# Editing a minibinder against a MarR regulatory protein

The target is the regulatory protein MarR from Bacteroidaceae.

Target sequence: MEKESAAFRELMLQLFRTRMTFRRAVQRALKKTEAGITFEMLQVLRCLWEEQGISQQVLAERIAKGKAALSNLIMNLEKKNYVYRLENPSDRRNKQVFLSEEGSLFYKRISIALDAIYESAGVAIGLEKVKSMSADLKLTGDVLEKV

Starting binder: MEDFDDKVDTDRIEKLVADVSDSEGGLDALHESLKSKAKEINGDGDDEDLEEFLLYLDALVEQAKDKLRERKQ

Predicted complex (target, then binder):
Amino acid sequence: MEKESAAFRELMLQLFRTRMTFRRAVQRALKKTEAGITFEMLQVLRCLWEEQGISQQVLAERIAKGKAALSNLIMNLEKKNYVYRLENPSDRRNKQVFLSEEGSLFYKRISIALDAIYESAGVAIGLEKVKSMSADLKLTGDVLEKV
Amino acid sequence: MEDFDDKVDTDRIEKLVADVSDSEGGLDALHESLKSKAKEINGDGDDEDLEEFLLYLDALVEQAKDKLRERKQ
Repeated sequence: MEKESAAFRELMLQLFRTRMTFRRAVQRALKKTEAGITFEMLQVLRCLWEEQGISQQVLAERIAKGKAALSNLIMNLEKKNYVYRLENPSDRRNKQVFLSEEGSLFYKRISIALDAIYESAGVAIGLEKVKSMSADLKLTGDVLEKV
Repeated sequence: MEDFDDKVDTDRIEKLVADVSDSEGGLDALHESLKSKAKEINGDGDDEDLEEFLLYLDALVEQAKDKLRERKQ
């Protein structure tokens, strides 16, 4: 086995573990809110926080979920009054999704908890090392897109 | 409703791999069992999550095999 392959495989294992660890940290913060919001529901809220009124199709693409999975996420968020949908006059099948006032307030609250997680991790690792790792991960992603 | 990633316990999986890491046959058997169970858990769910997890399992088992081969030098 080539040294390059073994080292890169170890890197990919660490990335998967890190993603799962990050997911669990976010899930702990979400549990403390007692709002019944899952990690995937939070991804929907984040996308809408960044851009209101996007279509369900665009939203599904941004969170890398299938149409049915996204529809279930939106339905659950509507039941909690965190989002609402409006018909697109030109295409009734492709509704636009918006944050409600309650959804916006919730996102602001959870964002504070998330920022605390980010700050704690950033202090523990060190700012310059975090920046270096971010650049290295961008390079890695760019290389992987070409293979 | 729980997502595929919420249903898998990677800490437990890594302990299972460690427990059979002295045998390539044991690692292969565990690998096939874990892949089959992951497909069962995923069902009609998001195939992207399953595919990423299967790649993780492949890498984890191959790493364990490499360590086994090094120990037998």

All structures and binding outcomes here are computational estimates, and none has been measured.

1. The first candidate, E62->W/Q63->Y/D66->V, alters the binder's third helix, where E62 lies against target R9, Q63 hydrogen-bonds to target E10 and touches L13, and D66 meets target M1. Predicted affinity is far lower than for the starting design, which remains the incumbent. No reliable pose emerges; bulky, greasy replacements may suit this charged patch poorly.

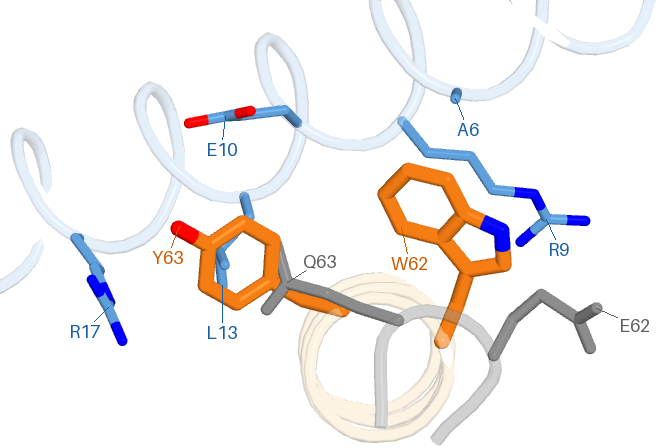
Q63->Y/E62->W near target R9, E10 and L13, with old side chains gray, new ones orange and target residues blue. The close-ups each come from a single predicted structure, whose polar contacts are dashed; the text goes by what most predictions agree on, which may be fewer bonds.

2. In E52->I/F53->A/E62->D, the first two helix 3 residues cover target F16, E52 also pairs with target R19, and E62 touches target R9. Computed binding goes down. The pose is uncertain, but losing both a salt bridge and an aromatic neighbour for target F16 is a plausible cause.

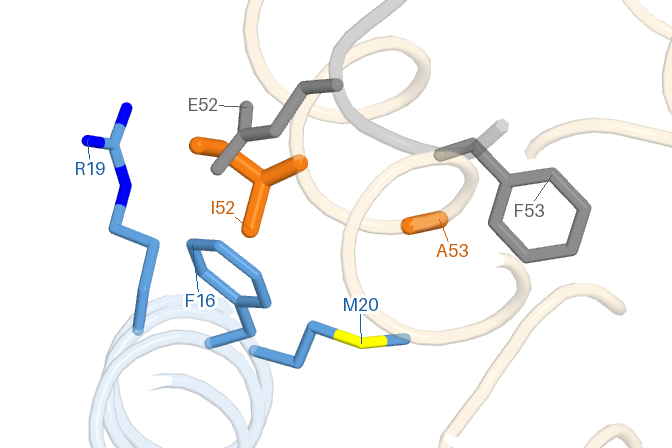
E52->I/F53->A beside target F16, R19 and M20.

3. D6->R/E14->T/L60->M changes a loop aspartate bonded to target R23 and Q27, a helix 1 glutamate paired with target R17, and a leucine grazing target L13 and R17. The combination is expected to hurt badly. Its placement is unresolved, though the new arginine may be repelled by target R23.

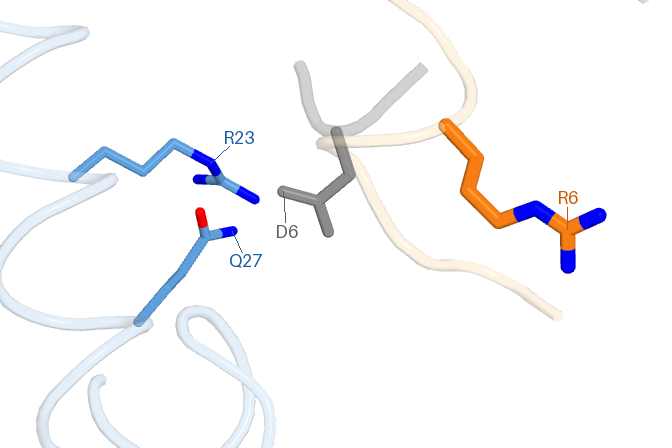
D6->R overlaid on the earlier pose, near target R23 and Q27.

4. D46->G/L60->V/E62->N/D66->N involves a loop residue salt-bridged to target K65, the peripheral L60, and the acids beside target R9 and M1. Predicted affinity is much lower, with no dependable pose. Stripping negative charge probably weakens attraction to this basic surface.

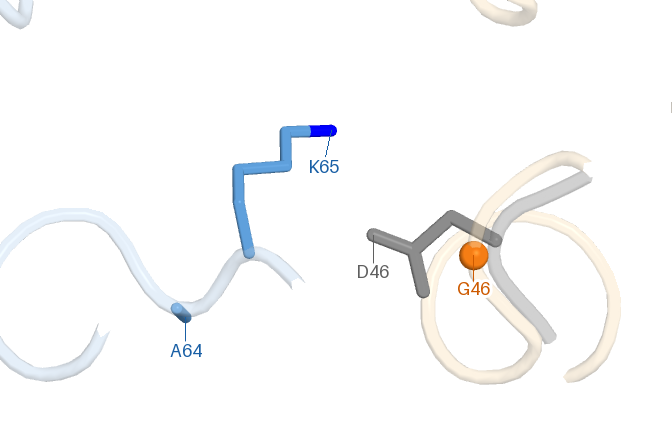
D46->G beside target A64 and K65.

5. E14->K/E52->Y/Y56->R/D66->S replaces the partners of target R17 and R19, the tyrosine lying on target L13 and F16, and the aspartate at target M1. This is predicted to be very harmful, and the binder cannot be placed with confidence. Arginine is probably a poor substitute for a ring on that hydrophobic patch.

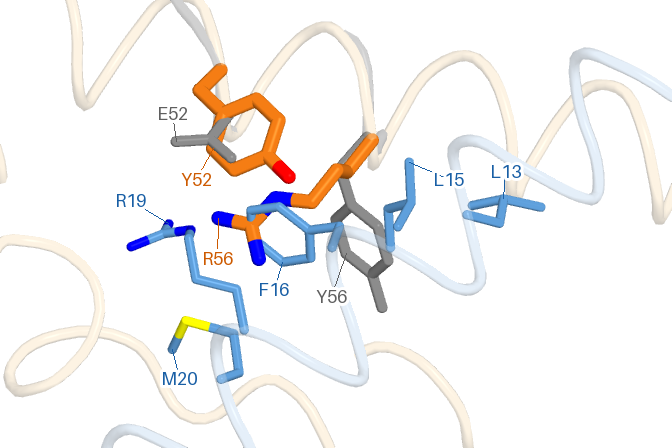
E52->Y/Y56->R overlaid on the earlier pose, near target L13, F16 and R19.

6. E48->D/L60->V/Q63->H changes two helix 3 residues at the margins, near target A64 and L13 respectively, and the glutamine bonded to target E10. Computed binding falls steeply. Loss of that hydrogen bond could contribute, but without a trustworthy pose the cause stays open.

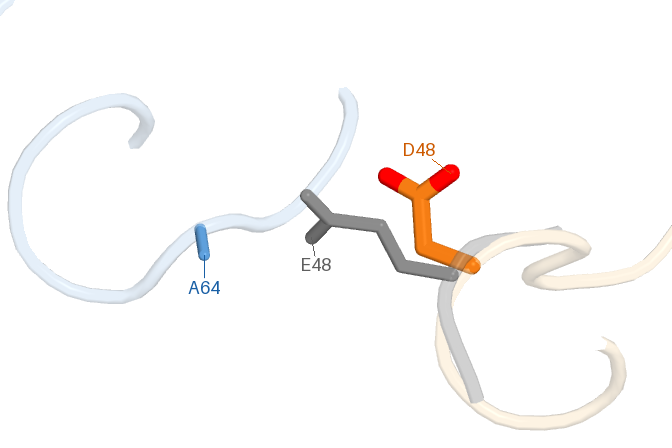
E48->D overlaid on the earlier pose, near target A64.

7. In D5->E/L60->A/E62->R, the binder's loop residue D5 pairs with target R19 and R23 and rests on M20, L60 is marginal, and E62 meets target R9. Predicted affinity is far lower, and the starting design still stands. The pose is unsettled; an arginine facing target R9 may be unfavourable.

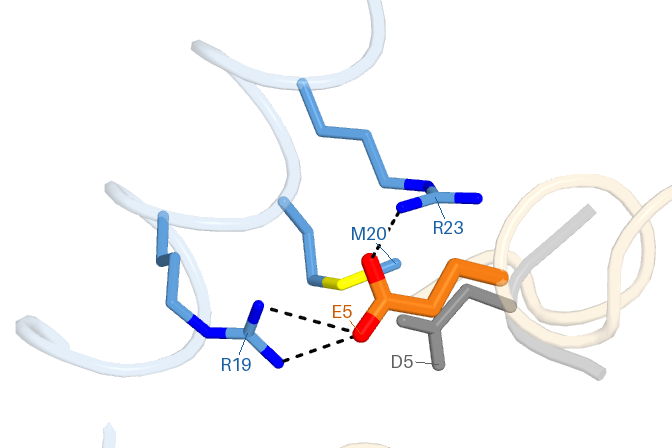
D5->E among target R19, M20 and R23.

8. D5->L/E14->R/A59->N alters the same loop aspartate, the partner of target R17, and a helix 3 alanine against target R9 and L13. Computed binding goes up greatly, and this candidate becomes the incumbent. Binder L5 lies on target M20 and R23, R14 has no persistent contact, and N59 keeps the alanine's neighbours. Binder T10 now reaches target F16, and D49 pairs with target R19. Hydrophobic packing at position 5 may outweigh the lost salt bridges, although no edit is tested alone.

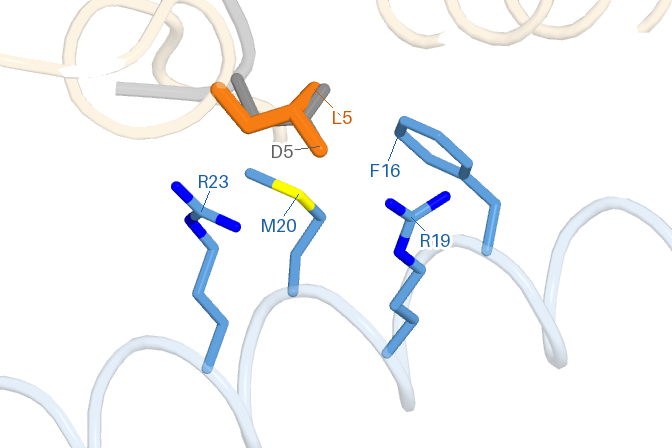
D5->L among target F16, R19, M20 and R23.

9. L5->D/V8->E/D49->K changes the leucine on target M20 and R23, a loop valine brushing target M20, and the helix 3 aspartate bridging target R19 and K65. The edits are expected to hurt severely, and no clear pose remains. Likely liabilities are charge beside the methionine and a lysine between basic residues.

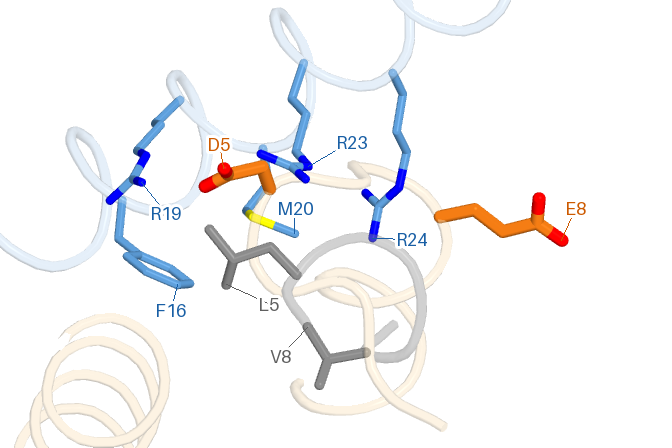
L5->D/V8->E overlaid on the earlier pose, near target M20 and R23.

10. D47->V/E48->D/E62->D stays within helix 3, where D47 has no lasting contact, E48 leans on target K65 and E62 on target R9. Predicted affinity is lower. Binder V47 remains uninvolved, while D48 only skims target A64 and D62 only skims target R9, suggesting that aspartate is too short at these sites.

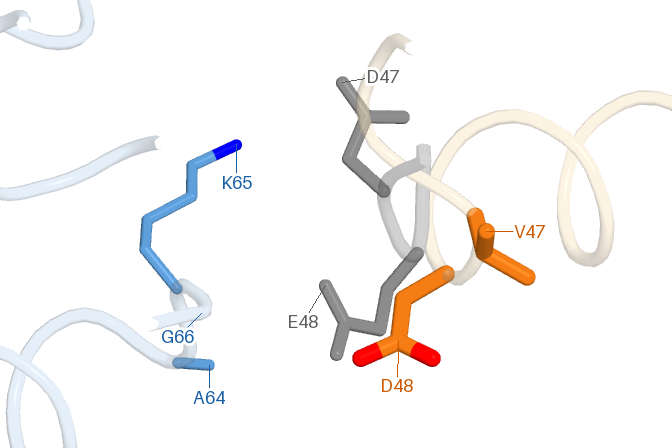
E48->D/D47->V near target A64, K65 and G66.

11. T10->F/D49->W/Q63->M replaces the helix 1 threonine on target F16, the partner of target R19 and K65, and the glutamine bonded to target E10. Computed binding drops sharply. The binder shifts: F10 lands on target R17, M20 and T21, W49 on target M20 and R23, and M63 on target R9 and L13. Other salt bridges form, but binder D3 leaves target R23 and E40. The large rings may force a poorer fit.

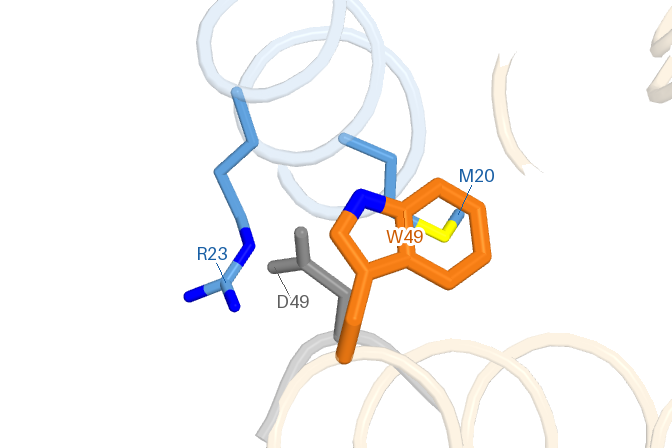
D49->W near target M20 and R23, with the old binder overlaid on the new pose.

12. In D3->Y/D9->Y/N59->E/E62->W, loop residue D3 pairs with target R23 and abuts E40, D9 has no regular partner, and N59 and E62 both touch target R9. The set is predicted to be strongly harmful. No credible pose is available to explain why, though rings again replace acids.

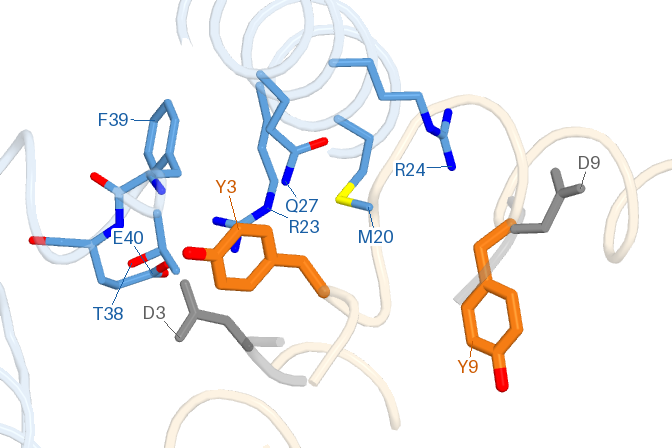
D3->Y/D9->Y overlaid on the earlier pose, near target R23, R24 and E40.

13. D3->E/L5->F/R14->A edits the aspartate at target R23 and E40, the leucine on target M20 and R23, and an unengaged arginine. Predicted affinity is higher, making this the new incumbent. Binder F5 extends its packing to target F16, E3 stays against target E40 but loses the salt bridge, and A14 is unengaged. Binder D49 releases target R19, and F53 leaves target F16. The ring's wider coverage may offset these losses, and removing a positive charge near target R17 could also help.

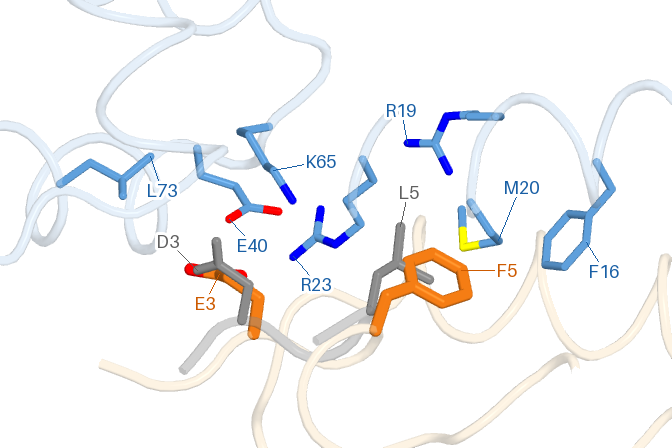
D3->E/L5->F near target F16, M20, R23 and E40.

14. T10->V/A14->D/K37->R/E48->K changes the threonine now on target F16 and M20, two residues without stable contacts in helices 1 and 2, and a glutamate just reaching target A64 and K65. Computed binding goes up, and all the edits carry forward. Binder V10 rests on target F16, D14 pairs with target R17, K48 lies along target A64 and K65, and R37 stays free. Binder F53 regains target F16 and Y56 hydrogen-bonds to target R17, while L60 leaves target L13. Better engagement of target R17 is one possible explanation.

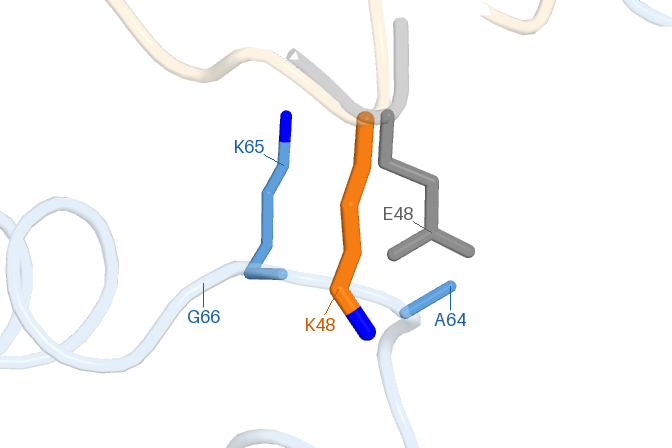
E48->K beside target A64, K65 and G66.

15. E52->L/Y56->W/Q63->M replaces the helix 3 residues bonded to target R19, R17 and E10, respectively, which also cover target F16 and L13. Predicted affinity is much lower. The new side chains still touch that patch, and binder M1 and L60 gain contacts, but those polar bonds vanish and binder F53 leaves target F16. Extra hydrophobicity apparently cannot compensate.

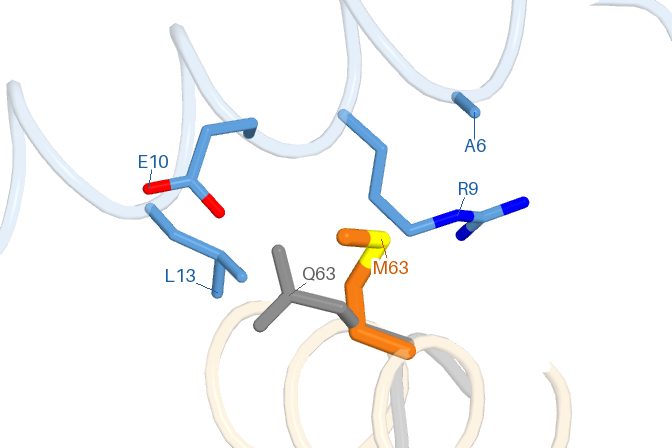
Q63->M near target R9, E10 and L13.

16. E3->D/D22->G/N59->A alters the glutamate against target E40, a loop aspartate with no steady partner, and the asparagine on target R9 and L13. The changes are expected to hurt. Yet binder D3 gains a salt bridge to target R23 and hydrogen bonds to target T38 and the E40 backbone, while A59 keeps the same neighbours and G22 stays uninvolved. The contacts do not explain this result.

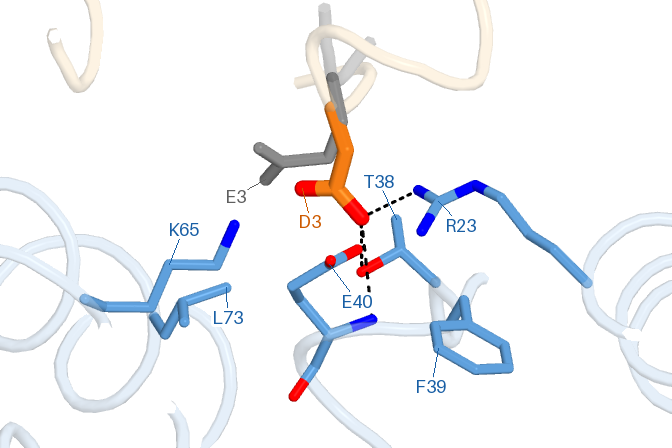
E3->D near target R23, T38 and E40.

17. D14->S/E52->Q/N59->I changes the acids paired with target R17 and R19, and the asparagine on target R9 and L13. Computed binding goes down. Binder S14 scarcely reaches target R17, Q52 hydrogen-bonds to target R19, and I59 keeps the same neighbours. Binder E3 pairs with target K65 and L60 meets target L13, but Q52 and F53 no longer cover target F16. Neutralising the acids and uncovering that ring probably cost more than is gained.

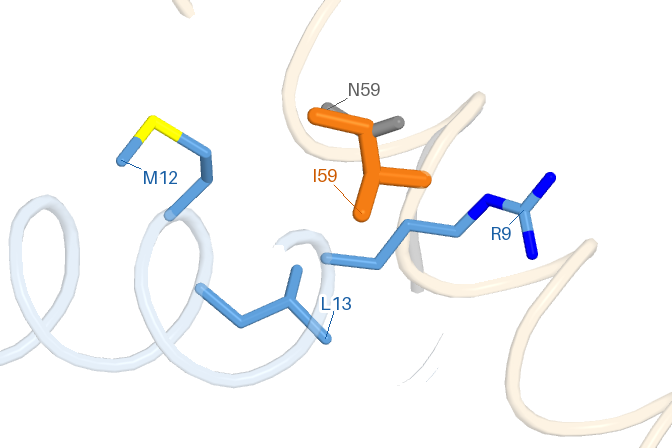
N59->I beside target R9, M12 and L13.

The best design is candidate 14, which also inherits edits from candidates 8 and 13. Its modelled interface is confident, and its predicted affinity is far higher than that of the start.

Final binder: MEEFFDKVDVDRIDKLVADVSDSEGGLDALHESLKSRAKEINGDGDDKDLEEFLLYLDNLVEQAKDKLRERKQ

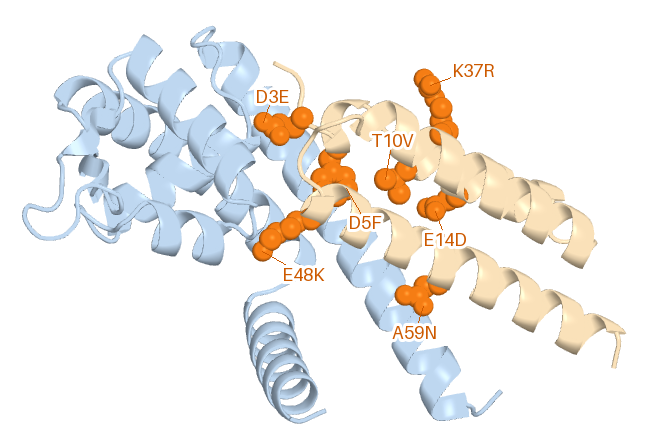
The final complex, with the target pale blue, the binder pale orange and side chains that differ from the start as orange spheres.

The predictions favor hydrophobic cover for target L13, F16 and M20, ringed by acids facing the target's basic residues. Binder position 5 appears to want a large nonpolar side chain, with phenylalanine in the best design, supported by a compact V10 and the aromatic F53 and Y56. Around these, binder D6, D11, D14, D49, E52 and D66 pair with target R23, R24, R17, K65, R19 and R9, respectively. Binder Y56 and Q63 add hydrogen bonds to target R17 and E10, while N59 and E62 sit against target R9. Charge matching is not absolute: binder K48 is tolerated beside target K65, and the acid at position 14 was absent from two improved designs.

Because edits always came in groups, these preferences are inferences. The predictions argue against an acid at binder position 5, positive charge at 6, 49, 56 or 62, bulky rings at 10, 49 or 62, aspartate at 48 or 62, and trading the polar bonds of E52, Y56 and Q63 for hydrophobic contact alone.